Interviewer: The target is a bacterial sigma-54 factor interaction domain-containing protein, possibly just one domain of it: MLKLVERVARSNAAVLTTGESGTGKELIARAIHHYSMRCSRAWVDLKCAMPPELLLESELFGYEKGALRGAAATKPGLLELSNTGSVFLDEIGELPPRMQVKLLSLDGEPYYRLGGTRKISVDSRVIAATNADLEKALKEGSFRRDLYHSVAQVEIKVPPLRERTADIAPLQMSAR

The starting binder is a nanobody: EVQLVESGGGLVQAGGSLRLSCVASGIDVSFRTMAWYRQPPGNERDWVATIGRGEAVYADSVKGRFTVSRDNAKNTLYLQMNSLEPEDTATYYCWDTRDSIWGQGTLVTVSS

Modelled complex:
């Protein structure tokens, strides 16, 4: 596991960590950043199951002053804060469909703050985690295939704690 | 279970300073994206500052006057507020982006 993490960390590839809740997906995500060329750069994290959807959107993409009721200040989004660094997207399988479309900007396509007119582009390494069955979600159409390919350039399956005895389990890498 | 407890609020004269604390349990603040929000009386919550692992970012109205910091040994997030103005009067909340947890808030009143 650690040797694979170190090898994957040296690239800029987007990484999807999968496995049951409590299997250490966050620890693996932090290790990827730690061993990366971005290790001294920003690390920003967010849970994609954040209700309501407007809060998730406003946190990720930010907003201009006055764009929302009560928005007294311009707020840069978490994606802007992660520029040249890494962004950790936890529970990515829980993204609402409209947010899945907007997150295609992770491939370097520009986006706007809520209420903004200036294009923003970020160079952020994406590290994502899910305990959801994304194969089922892709088949059912509830998760977009283009987003999956953007976030799962490398996939790391984290075994359950019950399967992690004394030795490192065999590691699997997948490419798209 | 994640809990956030804000403290350090109170009454202060304009131009004064306060340091707010947010003590966390159930998470490690050194590895979390955290934020400060404030809710002026009769208004919506409004963003003040965000800190990930890196530099903090501030709302324009507080930039240069407010500073976010962490004490990892105490698992505590701080908001140092200097040059306070009456417009800074609000209940201040810390917030964790991963668990979407709000604290109870701490009231800051700035008198003219």
């Amino acid at each position: 596991m650690l040797k694979l993490v170190e090898r994957v960390a040296r690239s800029n590839a987007a990484v999807l960590t999968t496995g049951e809740s409590g299997t250490g997906k966050e620890l693996i995500a932090r290790a990827i950043h730690h061993y990366s060329m971005r290790c001294s750069r920003a690390w920003v994290d967010l849970k994609c199951a954040m209700p309501p959807e407007l809060l998730l959107e406003s946190e990720l993409f930010g907003y201009e002053k006055g764009a929302l009721r009560g928005a007294a200040a311009t707020k840069p989004g978490l994606l802007e804060l992660s520029n040249t660094g890494s962004v950790f997207l936890d529970e990515i399988g829980e993204l609402p469909p409209r947010m899945q479309v907007k997150l295609l900007s992770l491939d370097g396509e520009p986006y706007y703050r809520l209420g903004g007119t200036r294009k923003i582009s970020v160079d952020s390494r994406v590290i994502a985690a899910t305990n959801a069955d994304l194969e089922k979600a892709l088949k059912e159409g509830s998760f977009r295939r283009d987003l999956y390919h953007s976030v799962a350039q490398v996939e790391i399956k984290v075994p359950p704690l019950r399967e992690r005895t004394a030795d490192i389990a065999p590691l699997q890498m997948s490419a798209r | 279970e994640v809990q956030l407890v804000e403290s350090g609020g109170g009454l202060v004269q304009a131009g004064g300073s306060l340091r707010l604390s947010c003590v966390a349990s159930g998470i490690d603040v050194s590895f979390r994206t955290m934020a400060w929000y404030r809710q002026p009386p009769g208004n919506e919550r409004d963003w003040v500052a965000t800190i990930g692992r890196g530099e903090a970012v501030y709302a324009d109205s507080v930039k240069g006057r407010f500073t976010v910091s962490r004490d990892n040994a105490k698992n505590t997030l701080y908001l140092q507020m200097n040059s306070l103005e009456p417009e800074d009067t609000a209940t201040y909340y810390c917030w964790d982006t991963r668990d979407s947890i709000w604290g109870q808030g701490t009231l800051v009143t700035v008198s003219s």

Both are numbered sequentially, without an antibody numbering scheme. Where does the nanobody sit?

Designer: It lies across the target's W43–K47 strand and the neighboring helices and loops. Binder T33 and T97 hydrogen-bond to target D45, R53 pairs backbones with target W43, and R98 forms salt bridges to target E26, D45 and D90. Framework residues reach target E59 and the R69–P76 loop. All structures and outcomes here are computed, with no experimental support.

Interviewer: Each binder variant is compared with the best so far, the reference. Is binding diminished by D99H?

Designer: No, predicted binding is undiminished. The CDR3 aspartate forms a salt bridge with target K47, which histidine only grazes, so that bridge seems dispensable. The reference stays.

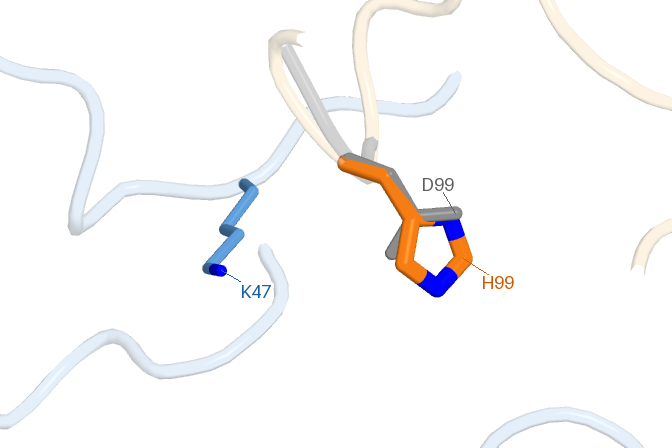
D99H beside target K47, with the old side chain gray, the new one orange and target residues blue. Here and below, any dashes link polar atoms that lie close in one sampled model; the text goes by what most predictions agree on, which may be fewer bonds.

Interviewer: Does V57W make the association less stable?

Designer: Yes, it is predicted to be far less stable. This CDR2 valine rests against target P76 and L81. Tryptophan may be too bulky there, but the variant has no reliable pose to inspect.

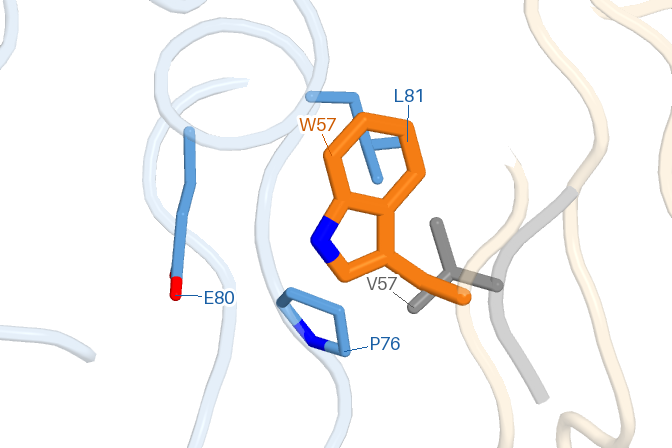
V57W with target P76, E80 and L81.

Interviewer: How would you rate S100G?

Designer: Most likely neutral for predicted binding, so it is not kept. Serine and glycine alike only brush target M50 from CDR3, suggesting the hydroxyl adds little.

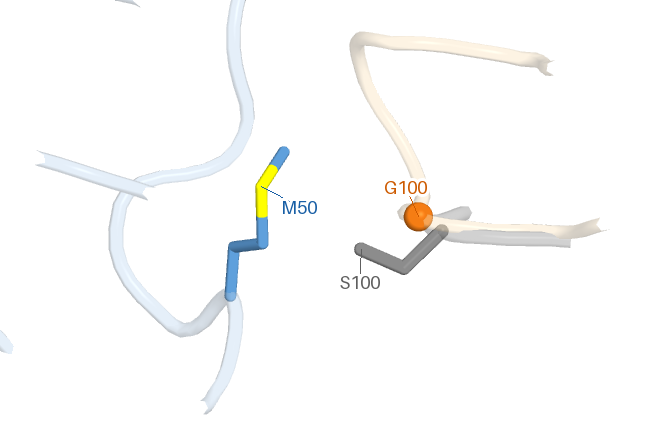
S100G with target M50.

Interviewer: I need a binder at least as good as the reference. Does T50P/V57E/T97S clear that bar?

Designer: No, the prediction falls far short. In the reference, T50 and V57 of CDR2 lean on target L81, and T97 of CDR3 bonds to the target's D45 backbone. Proline could distort a strand, and glutamate suits a leucine neighbor poorly, but with three mutations and no dependable pose, none can be singled out.

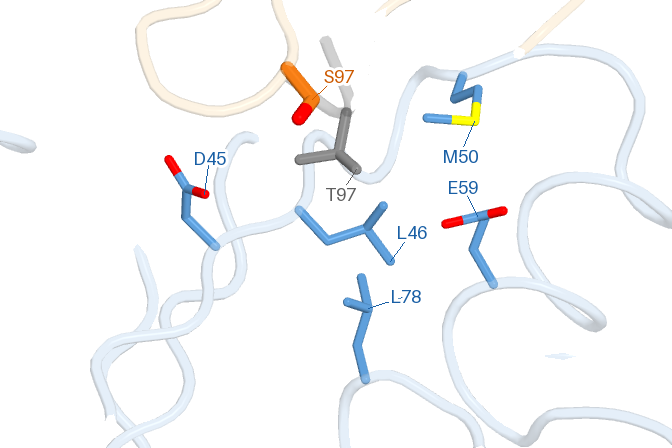
T97S with target D45, L46, M50, E59 and L78.

Interviewer: Is binding diminished by A59Y?

Designer: Yes, predicted binding drops sharply. This CDR2 alanine just reaches target A73, and the tyrosine variant cannot be placed with confidence. A light contact need not mean spare room.

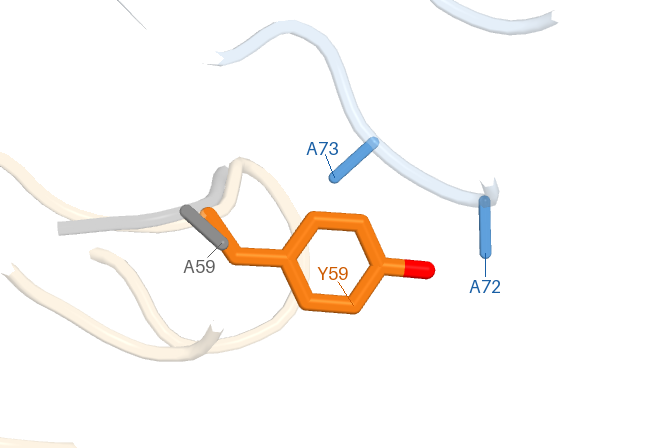
A59Y with target A72 and A73.

Interviewer: Does A59F destabilize the association?

Designer: Yes, severely in the prediction, again without a trustworthy pose. Phenylalanine lacks tyrosine's hydroxyl, so the likely shared problem is a large ring near that target loop.

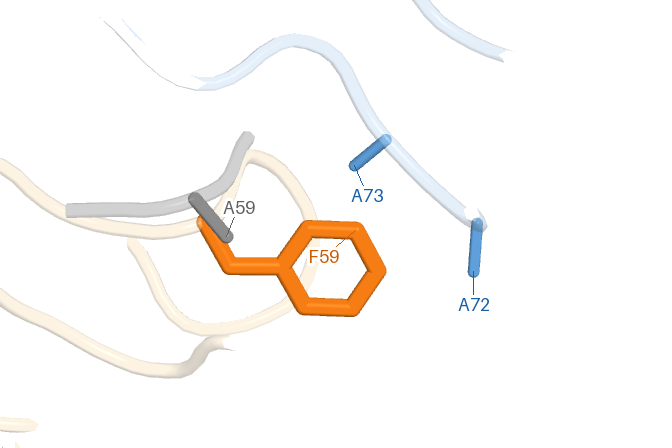
A59F with target A72 and A73.

Interviewer: What is your rating of F31D/T33K/D99E?

Designer: Most likely very harmful to predicted binding, and no clear pose emerges. In CDR1, the mutations replace the ring against target R30 and the threonine bonded to target D45; in CDR3, they lengthen the acid facing target K47. The charges look complementary, but shape may matter more. The three effects cannot be separated.

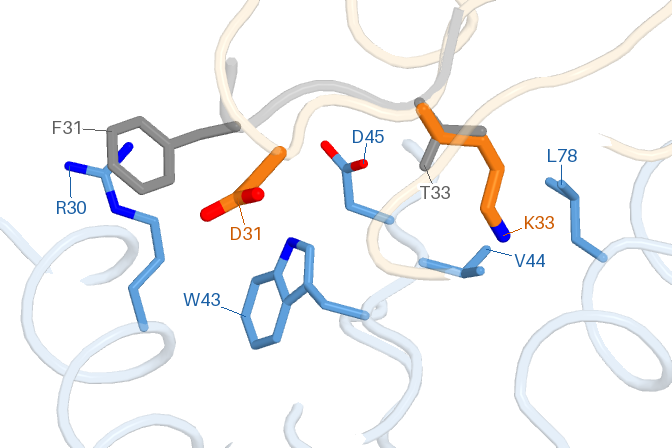
T33K and F31D laid onto the reference pose, with target R30, W43, V44, D45 and L78.

Interviewer: Does T97W at least match the reference?

Designer: No, it is predicted to fall well below, with its placement uncertain. Threonine lies close enough to bond to the target's D45 backbone, and an indole probably cannot fit so near the strand.

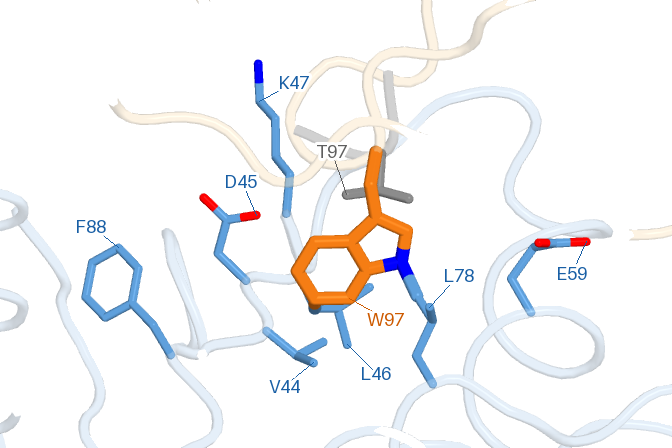
T97W with target V44, D45, L46, K47, E59, L78 and F88.

Interviewer: Does D99S diminish binding?

Designer: No, predicted binding is enhanced, and this becomes the reference. The salt bridge to target K47 disappears, and serine makes no lasting target contact. As with histidine, the bridge seems unnecessary, but these contacts do not explain the gain.

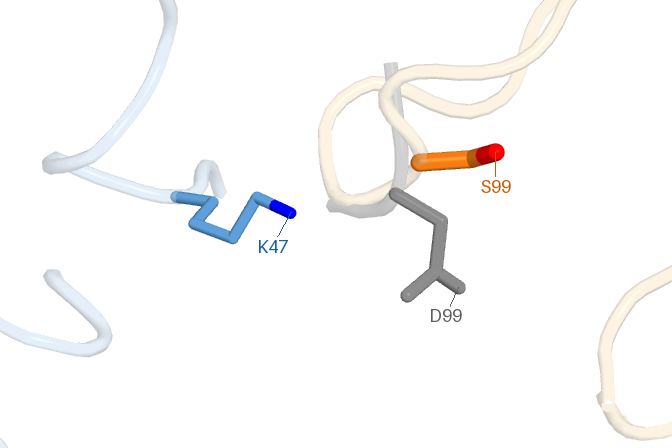
D99S with target K47.

Interviewer: Is the association less stable with G52D/R53Y/T97K?

Designer: Yes, much less in the prediction, which settles on no pose. In the reference, G52 of CDR2 skims target W43 and V44, and R53 pairs with W43. T97 now bonds to the backbones of target D45 and K47 and touches L46. Crowding along this strand is plausible, though no single mutation can be blamed.

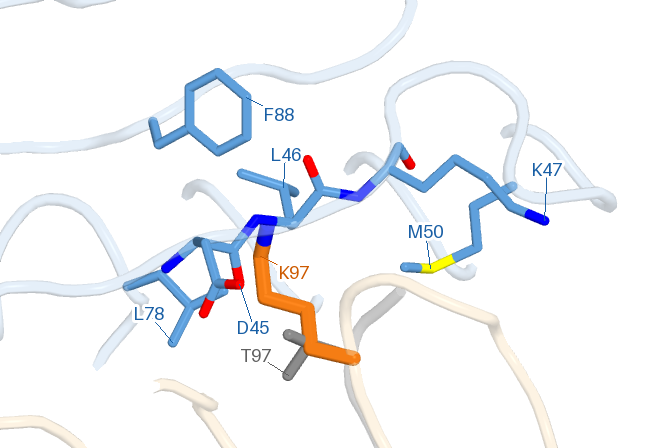
T97K laid onto the reference pose, with target D45, L46, K47, M50, L78 and F88.

Interviewer: How does T33R rate?

Designer: Most likely very damaging to predicted binding, leaving no credible pose. Threonine hydrogen-bonds to both the backbone and side chain of target D45. Arginine could pair with an aspartate, but is probably too long for this close arrangement.

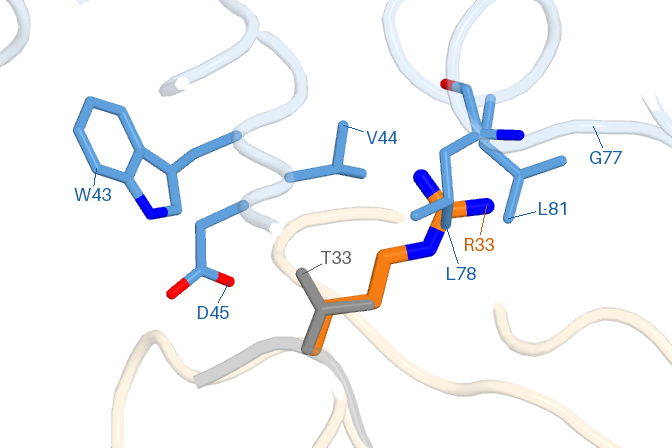
T33R laid onto the reference pose, with target W43, V44, D45, G77, L78 and L81.

Interviewer: Does R53S meet the reference's standard?

Designer: Yes, it is predicted to surpass it, and is carried forward. Serine keeps the backbone pairing and packing with target W43 and adds another hydrogen bond to its backbone. A short hydroxyl side chain seems well suited to this strand edge.

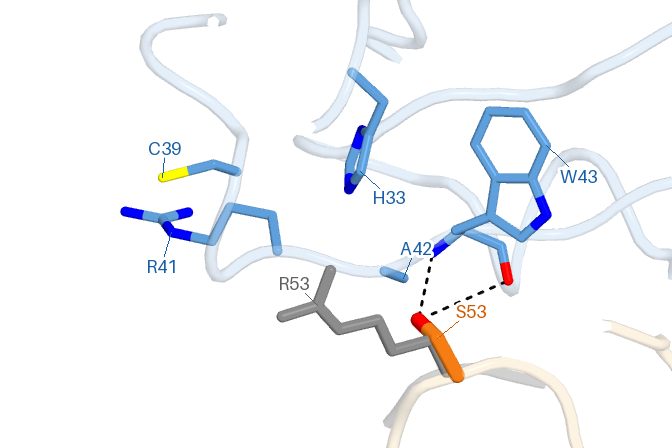
R53S with target H33, C39, R41, A42 and W43.

Interviewer: Is binding diminished by R98G?

Designer: No, predicted binding holds about level. CDR3 loses its salt bridges to target E26, D45 and D90 and its packing on F88, while binder T97 leaves target L46 and binder D96 ends up near the like-charged D45. However, binder R32 now bridges to target E26 and D45, which may compensate. The reference keeps R98.

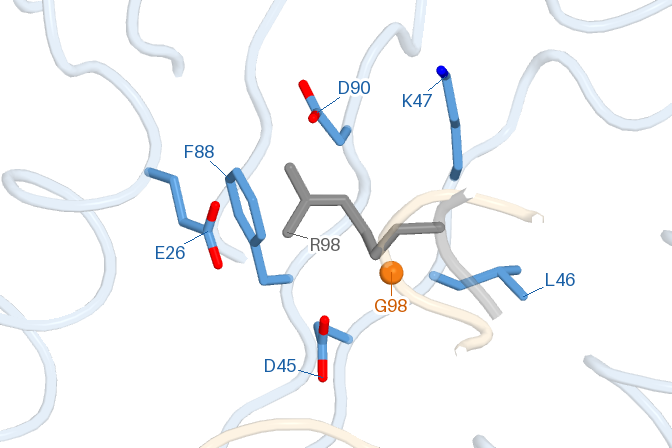
R98G with target E26, D45, L46, K47, F88 and D90.

Interviewer: Does V57T make the complex less stable?

Designer: Yes, predicted stability falls, so valine stays. In this reference it packs against target L81, whereas threonine touches both L81 and P76. The two side chains have similar shapes, so the cost may come from putting a hydroxyl on a nonpolar patch.

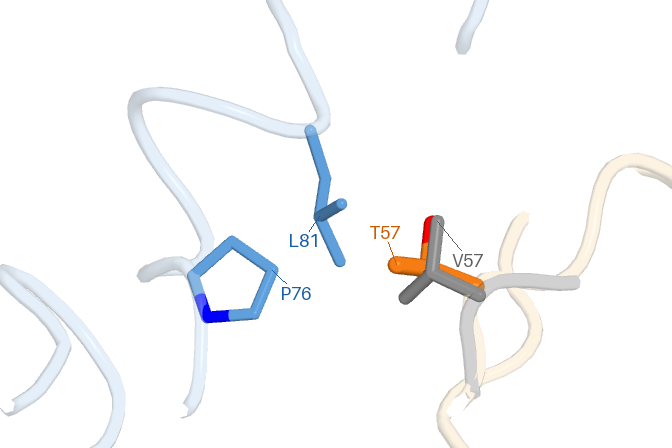
V57T with target P76 and L81.

Interviewer: How do you rate T33H?

Designer: Most likely very harmful to predicted binding. Histidine gives up the bonds to target D45, instead bonding to the W43 backbone and touching V44 and L78. Binder S53 loses its pairing with target W43, binder T50 leaves target L81, and binder R98 approaches the positive target K47. As with arginine, the larger residue seems not to fit.

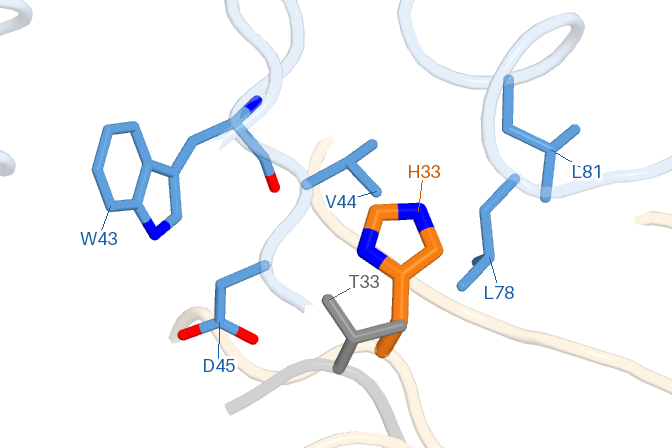
T33H with target W43, V44, D45, L78 and L81.

Interviewer: Is F31Y at least as good as the reference?

Designer: Yes, it is predicted to match it, without replacing it. Either ring lies against target R30, and the hydroxyl brings no evident benefit.

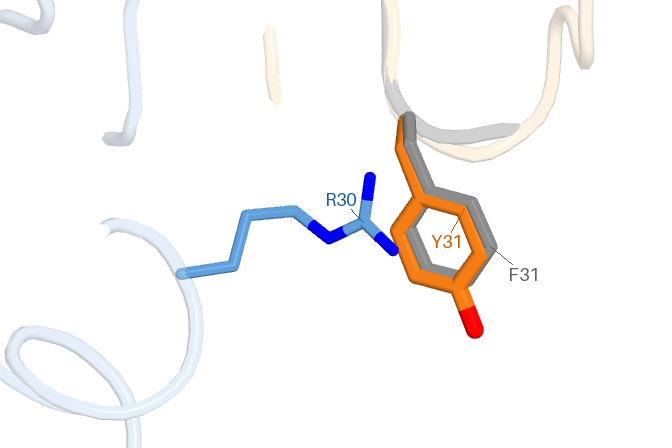
F31Y with target R30.

Interviewer: Does R32H/G54K/S100A diminish binding?

Designer: No, predicted binding improves, and all three are kept. In CDR2, G54 has no steady contact, whereas lysine bonds to the target's S40 backbone and lies along R41 and A42. A100 packs against target K47 and M50, where serine only brushed M50. In CDR1, H32 lightly touches target E26, R30 and D45, where arginine grazed D45 alone.

Elsewhere, binder D46 gains packing on target A71 and a bond to the A73 backbone, binder W95 trades packing on target E59 for a hydrogen bond, and binder R98 leaves target L46. The wider contact may explain the gain, but no mutation is isolated.

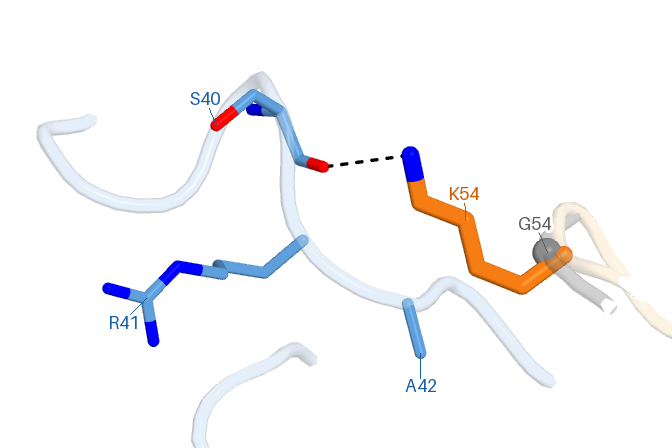
G54K with target S40, R41 and A42.

Interviewer: Which design is best overall?

Designer: The one carrying R32H/R53S/G54K/D99S/S100A, with a confidently modelled interface and far better predicted binding than the start: EVQLVESGGGLVQAGGSLRLSCVASGIDVSFHTMAWYRQPPGNERDWVATIGSKEAVYADSVKGRFTVSRDNAKNTLYLQMNSLEPEDTATYYCWDTRSAIWGQGTLVTVSS

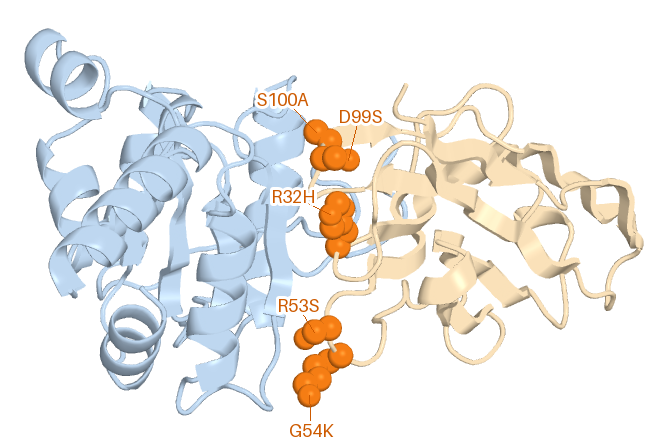
The final complex, target pale blue and binder pale orange, with side chains that differ from the start as orange spheres.

Interviewer: What does this target want from a binder?

Designer: The predictions favor small hydrogen-bonding residues along its W43–K47 strand: binder T33, S53 and T97. They favor compact, nonpolar V57 against target L81, alanine at binder 59, and serine over aspartate at binder 99. Either phenylalanine or tyrosine serves at binder 31, against target R30. The target's acidic E26 and D45 draw an arginine, binder R98 or, in its absence, R32; losing both is untested.

Binder K54 and A100 extend the interface, with their individual value unknown. Binder Y37, E44, D46, W47 and W95 meet target E59 and the R69–P76 loop, but are never varied. The predictions argue against bulk at binder 33, 57, 59 and 97, against polarity at 57, and against assuming that every salt bridge helps.